The target is a sugar phosphate isomerase/epimerase from Corynebacterium: MNIILSGTFTTRQDFFTLLGRAVWGVERSAPTNLDGMVDLIRESGLSSITVTGSWQVDTLDSERIEEVCDDLDVALKLNF

The starting antibody Fv, numbered sequentially along each chain, is: VH: EVQLVESGGGLVQPGGSLRLSCAASGFTNTKGFIHWVRQAPGKGLEWVASIDMKNGGTSYADSVKGRFTISADTSKNTAYLQMNSLRAEDTAVYYCARRNRNVPPSGLRYWGQGTLVTVSS VL: DIQMTQSPSSLSASVGDRVTITCRASQSISNYLAWYQQKPGKAPKLLIYSVIMLRSGVPSRFSGSRSGTDFTLTISSLQPEDFATYYCQQDYNYSTGRVTFGQGTKVEIK

Predicted complex (target, then binder):
């Protein structure tokens, strides 16, 4: 499963919200933390995420998101 | 918590051989790329070789191809650089560095302290 | 191989100055460009990856930008601890593991 997320990302929750909508749809609550992101990836068989638009997420949160993706062998592509 | 430790450097005569080790610890994902990057005294950084810890794929700089062999023991999360037919121009500090596989695939995030290799009569 | 031409080779600047270092790639490398800082006797430290992404713990006075195949590292207000040599590095062919470093830029304080 390969997804593209497009938007302005100012917090990690902005990323989790769009990720949840892309994978779980609007009827299921999006992840609210990194453990929820892990659950989403494991349930979906997600293999890549491409981010387009503006990435303004805090550097520490950005690295933690990247580490979760790396740990679970999900490609994270940042197309700015 | 995460750590890369190089070992095996030393003094060797031209034409000799040396084996370097890079032990990686504290990584949850062990499937990244391990790189050897060297720096001769007073000079810049030169990429030497890399190995994909997932599939064993290797790449070499032209300056070392045919003389150096990178390998891995994935059960120990350790990479090796076998250096044969050493020349004076191989004298350098050898760094081990690690990149995440695909996430994002830019930049060597983790570096060891370096190990000195001196090739001299 | 993809060549990375870094300039200047050295520069002198005062504390508080805006410092700009450039790298030019010999072909398109998309956003696969990183910047490193290295102090004498130490391993290189990754500052910026994917052109613009700052590593955690790196001060916000560091920034990166791209125009075509030209890449720029900017230090908005040089500090005494920024004395170092800076390297750019491309990894466009990341699946093979091949990388190329620029030749380095030594930043000295006047």

All structures here are computed, and every effect on binding is a prediction drawn from them rather than a measurement.

## Candidate 1: heavy position 31

Under heavy Lys31Asn, predicted binding to the target is essentially unaffected. The CDR-H1 lysine has no stable contact, and asparagine only grazes target Asp73, so little is lost or gained. The starting design remains the template, the best design so far.

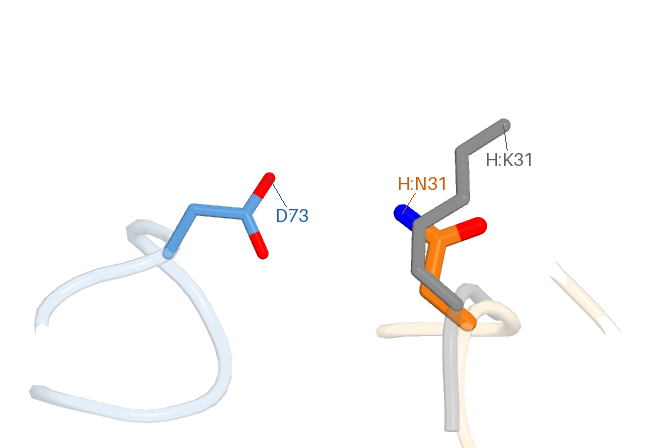
Heavy Lys31Asn beside target Asp73, with the old side chain gray, the new one orange and the target blue. Dashes in these pictures mark polar contacts in a single prediction; the discussion ignores those that don't recur across predictions.

## Candidate 2: heavy positions 100 and 104

Heavy Asn100Tyr + Pro104Gly is predicted to be favorable for binding. In CDR-H3, tyrosine extends asparagine's packing on target Asp70 to Glu66. Proline only brushes target Leu76, whereas glycine forms backbone hydrogen bonds with strand residues Leu76 and Leu78, plausibly because it supplies the amide hydrogen that proline lacks. Heavy Val103 also settles against Leu76. The swaps share the credit, and both enter the template.

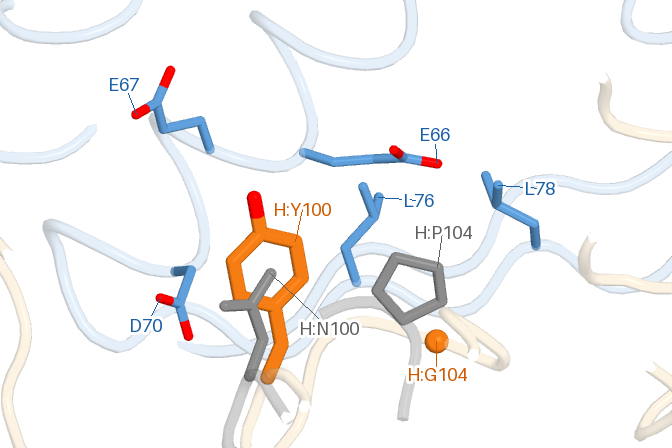
Heavy Asn100Tyr + Pro104Gly with target Glu66, Asp70, Leu76 and Leu78.

## Candidate 3: light position 55

In terms of predicted binding, light Arg55Asn is a long step backward from the template. The CDR-L2 arginine packs against target Glu63 and forms a salt bridge with it. With the shorter, neutral asparagine, the complex cannot be modeled reliably, suggesting that this charge pair anchors the antibody on the acidic helix.

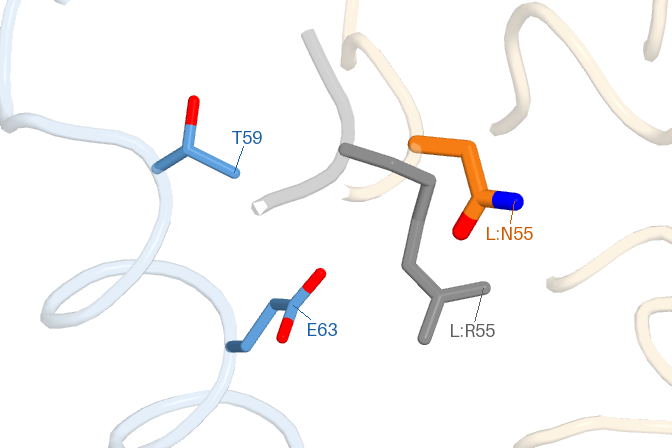
Light Arg55Asn with target Thr59 and Glu63.

## Candidate 4: light position 31

Carrying light Asn31Asp, the antibody is predicted to bind much more weakly than the template. The CDR-L1 asparagine hydrogen-bonds to the backbone of target Leu78, while aspartate merely skims Asn79, perhaps because its side chain cannot donate a hydrogen bond. The pose shifts, costing heavy Asn29 its packing on target Asp70 and light Ser56 a hydrogen bond to Glu63.

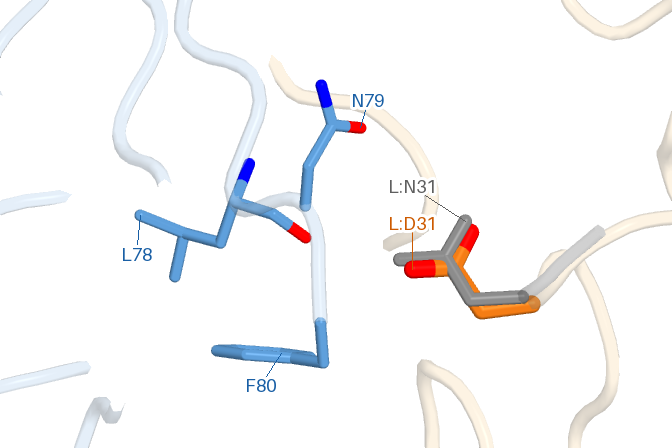
Light Asn31Asp with target Leu78, Asn79 and Phe80.

## Candidate 5: heavy 100, light 52 and 56

Against the target, the heavy Tyr100Ser + light Ile52Lys + light Ser56Asp variant is predicted to perform far worse than the template. No dependable pose emerges. Ile52 has no lasting contact to lose, but serine removes the ring lying on target Glu66 and Asp70. Aspartate also puts a negative charge where Ser56 hydrogen-bonds to target Glu63. Either could be costly, but the effects cannot be separated.

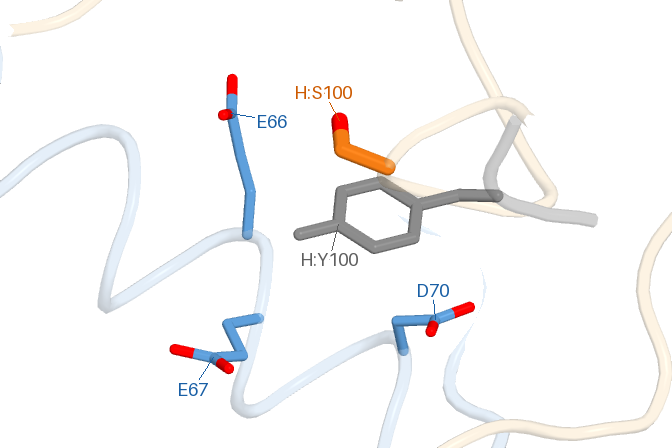
Heavy Tyr100Ser, laid onto the template's pose, with target Glu66, Glu67 and Asp70.

## Candidate 6: heavy position 104

Under heavy Gly104Glu, predicted binding is better. Glutamate keeps both backbone bonds to target Leu76 and Leu78. Nearby, heavy Asn102 gains hydrogen bonds and packing with target Asp70 while leaving Ala75, and heavy Val103 loses contact with Cys69 and Asp70. The glutamate side chain has no clear partner, so the benefit may come from restraining a loop that glycine leaves flexible. This candidate becomes the template.

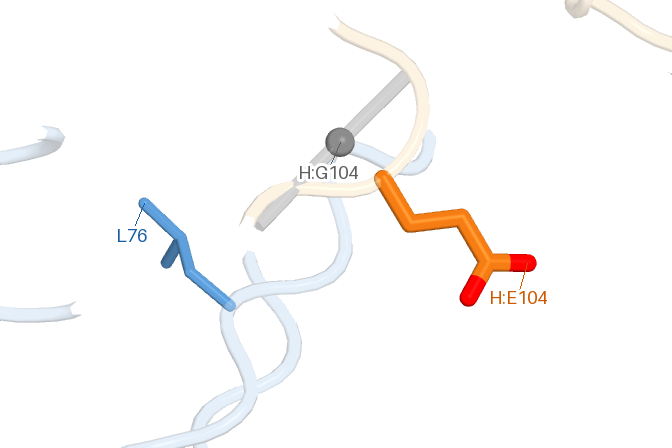
Heavy Gly104Glu with target Leu76.

## Candidate 7: heavy 100 and 104, light 31

Heavy Tyr100Arg + heavy Glu104Asp + light Asn31Asp is predicted to be strongly unfavorable for binding. Arginine retains the packing on target Asp70 and adds packing and a salt bridge with Glu66. However, the pose moves, both aspartates lose their predecessors' bonds to the target strand, and heavy Val103 leaves Leu76. Since light Asn31Asp is damaging alone, this result says little about arginine itself.

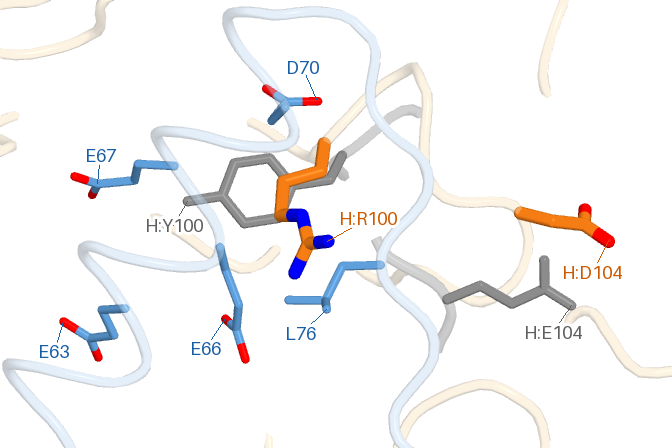
Heavy Tyr100Arg + Glu104Asp with target Glu66, Asp70 and Leu76.

## Candidate 8: heavy positions 31, 99 and 103

In terms of predicted binding, heavy Lys31Asn + Arg99Gln + Val103Ile is an improvement over the template. Position 31 still just reaches target Asp73, and neither residue at 99 holds a contact. Isoleucine packs on target Glu66 and Leu76 as valine does, and its extra carbon may fill the space between helix and strand more fully. Heavy Arg101 and Asn102 each lose a backbone hydrogen bond to target Asp70, so the contacts do not explain the gain. All three swaps are carried forward.

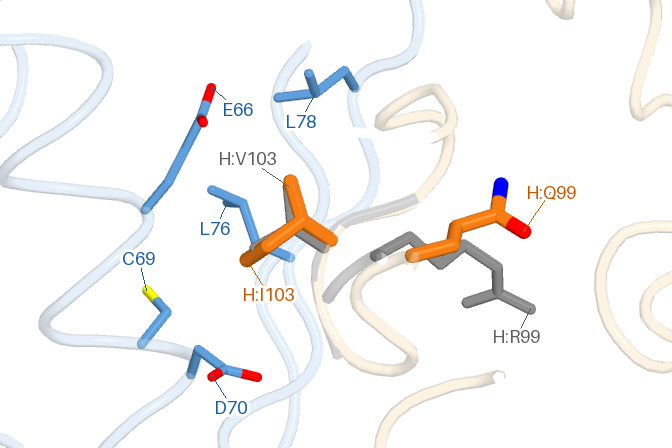
Heavy Val103Ile + Arg99Gln with target Glu66, Asp70 and Leu76.

## Candidate 9: light positions 50 and 54

Carrying light Ser50Tyr + Leu54Ser, the antibody is expected to bind far more weakly than the template. Position 54 stays marginal to target Thr59 and Glu63. Ser50 hardly meets target Leu78, whereas tyrosine packs on Leu78 and Phe80 and hydrogen-bonds to their backbones. Other contacts form with target Lys77 and Phe80, but light Tyr49 loses Leu78, and light Asn31 moves its hydrogen bond from Leu78 to Phe80. The displaced contacts may matter more than the new ones.

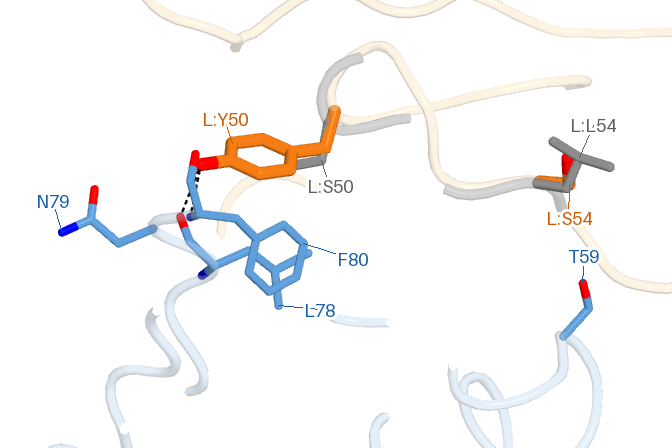
Light Ser50Tyr + Leu54Ser with target Thr59, Leu78 and Phe80.

## Candidate 10: light position 50

Against the target, the light Ser50Lys variant performs worse than the template in the prediction. Lysine also packs on target Leu78 and Phe80, and bonds to the Leu78 backbone. Again light Tyr49 and Asn31 lose their hold on Leu78. Heavy Asn29 gains a hydrogen bond to target Asp73, while heavy Asn102 loses one to Asp70. The repeated displacement suggests that a large residue here crowds out its neighbors.

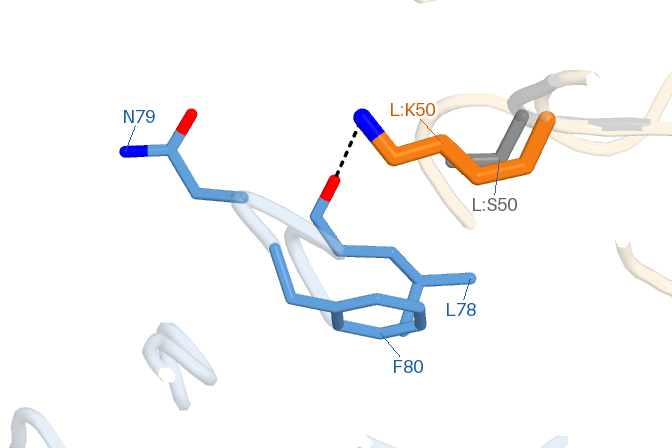
Light Ser50Lys with target Leu78, Asn79 and Phe80.

## Candidate 11: heavy position 29

Under heavy Asn29Leu, modeled binding is much worse. The CDR-H1 asparagine packs on target Asp70 and hydrogen-bonds to its backbone. Leucine, similar in size but nonpolar, keeps neither contact. A new salt bridge from heavy Arg98 to Asp70 apparently does not compensate.

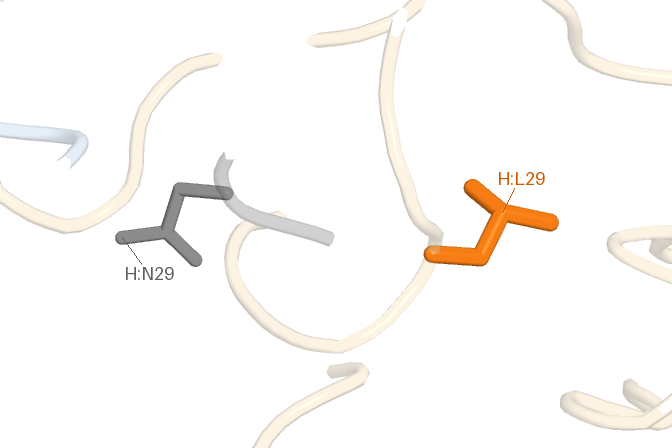
Heavy Asn29Leu, with the template laid onto the new pose and no target residue near enough to draw.

## Candidate 12: heavy positions 100 and 109

Heavy Tyr100Leu + Arg109Met is computed to be highly unfavorable for binding. Tyrosine's packing on target Asp70 and arginine's salt bridge with Glu66 both vanish, and neither replacement finds a partner. Packing also lapses between heavy Asn29 and target Asp70, and between light Tyr49 and target Leu78. Aliphatic side chains seem poorly matched to these exposed acids, though neither swap is tested alone.

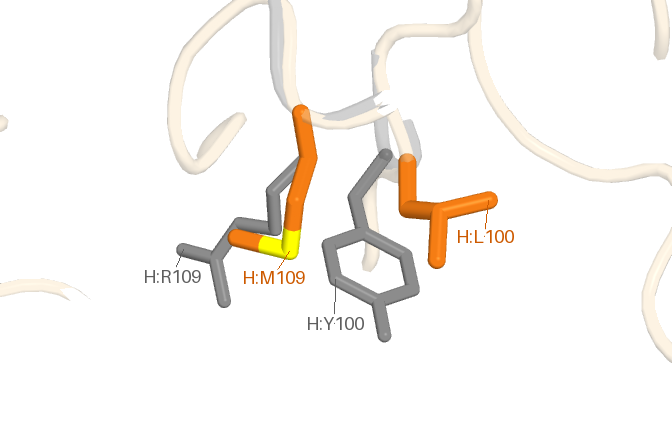
Heavy Tyr100Leu + Arg109Met, with the template laid onto the new pose and no target residue within drawing range.

## Candidate 13: heavy 102, light 49 and 50

In terms of predicted binding, heavy Asn102Leu + light Tyr49Asn + light Ser50Met falls far behind the template. The antibody cannot be placed with confidence. Leucine cannot reproduce the Asn102 side-chain hydrogen bonds to target Asp70 and Asp73. Asparagine lacks the reach of framework Tyr49, which bonds to target Glu66 and packs on Glu66 and Leu78. Methionine again enlarges position 50. Any of these could contribute.

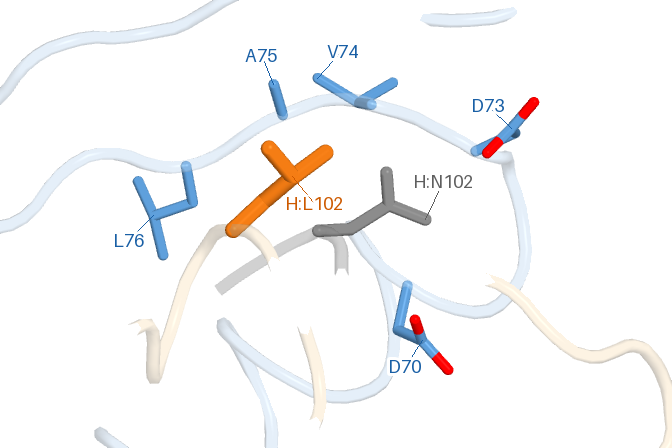
Heavy Asn102Leu, laid onto the template's pose, with target Asp70, Asp73, Val74 and Leu76.

## Candidate 14: heavy position 105

Carrying heavy Pro105Trp, the antibody is predicted to be a much weaker binder than the template. Proline only skirts target Leu78, and tryptophan adds just a glancing contact with Asn79. Heavy Glu104 and light Asn31 both lose their hydrogen bonds to Leu78, and heavy Asn29 stops packing on Asp70. The bulky ring, or the loss of proline's rigidity, probably disturbs the pairing with the strand.

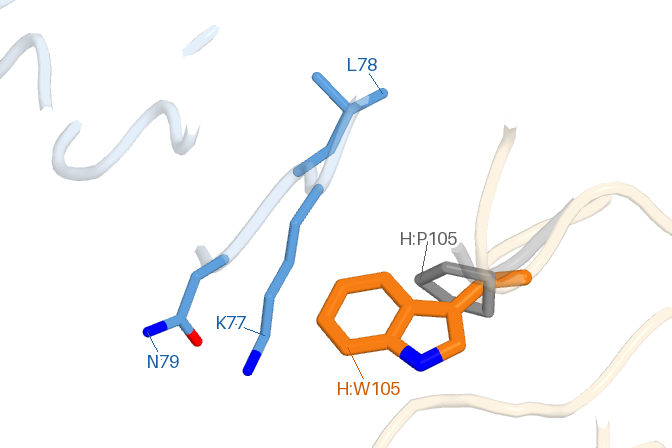
Heavy Pro105Trp with target Lys77, Leu78 and Asn79.

## Candidate 15: heavy 28 and 104, light 49

Against the target, the heavy Thr28Pro + heavy Glu104Asp + light Tyr49Asn variant is expected to fare far worse than the template. Proline preserves the packing on target Asp71, although neighboring heavy Asn29 no longer packs on Asp70. Aspartate keeps both strand bonds and adds packing on target Lys77. Light Asn49 loses all of tyrosine's contacts, even as light Met53 and Arg55 gain some. Losing Tyr49 is a plausible cause, but it is not isolated.

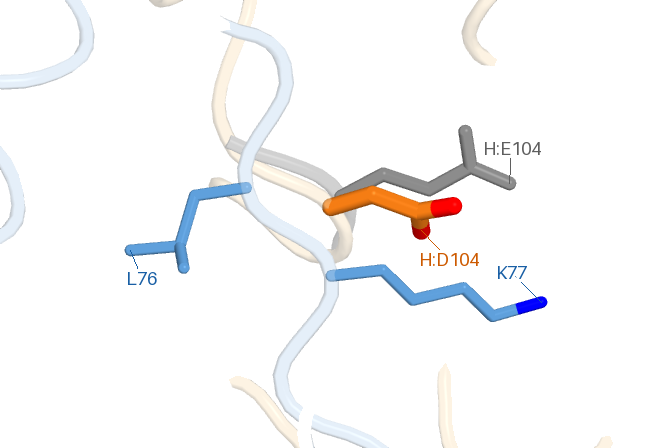
Heavy Glu104Asp with target Leu76 and Lys77.

## What the target favors

The best design is candidate 8, which has a confidently modeled interface and is predicted to bind far better than the start. It differs by heavy Lys31Asn + Arg99Gln + Asn100Tyr + Val103Ile + Pro104Glu: VH: EVQLVESGGGLVQPGGSLRLSCAASGFTNTNGFIHWVRQAPGKGLEWVASIDMKNGGTSYADSVKGRFTISADTSKNTAYLQMNSLRAEDTAVYYCARQYRNIEPSGLRYWGQGTLVTVSS VL: DIQMTQSPSSLSASVGDRVTITCRASQSISNYLAWYQQKPGKAPKLLIYSVIMLRSGVPSRFSGSRSGTDFTLTISSLQPEDFATYYCQQDYNYSTGRVTFGQGTKVEIK

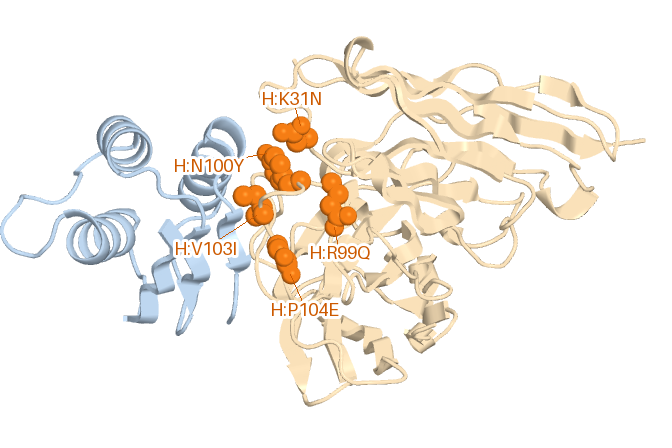
The final complex, with the target pale blue, the antibody pale orange and the changed side chains as orange spheres.

Along the target's acidic helix and the loop after it, the predictions favor positive charges and hydrogen-bond donors. Light Arg55 and Ser56 meet Glu63, heavy Arg109 and light Tyr49 meet Glu66, heavy Asn29 and Asn102 meet Asp70, and heavy Lys54 pairs with Asp73. Heavy Tyr100 adds aromatic packing on Asp70, and a branched hydrophobic residue at heavy 103 spans Glu66 and Leu76.

At the target strand, they favor backbone pairing through heavy 102 and 104, with glutamate preferred to glycine at 104, supported by asparagine at light 31 and a small residue at light 50. They disfavor removing the charge at light 55, an acid at light 31, leucine at heavy 29, and bulk at light 50 or heavy 105. Added contacts appear to be a poor trade when they displace the existing hold on target Leu78.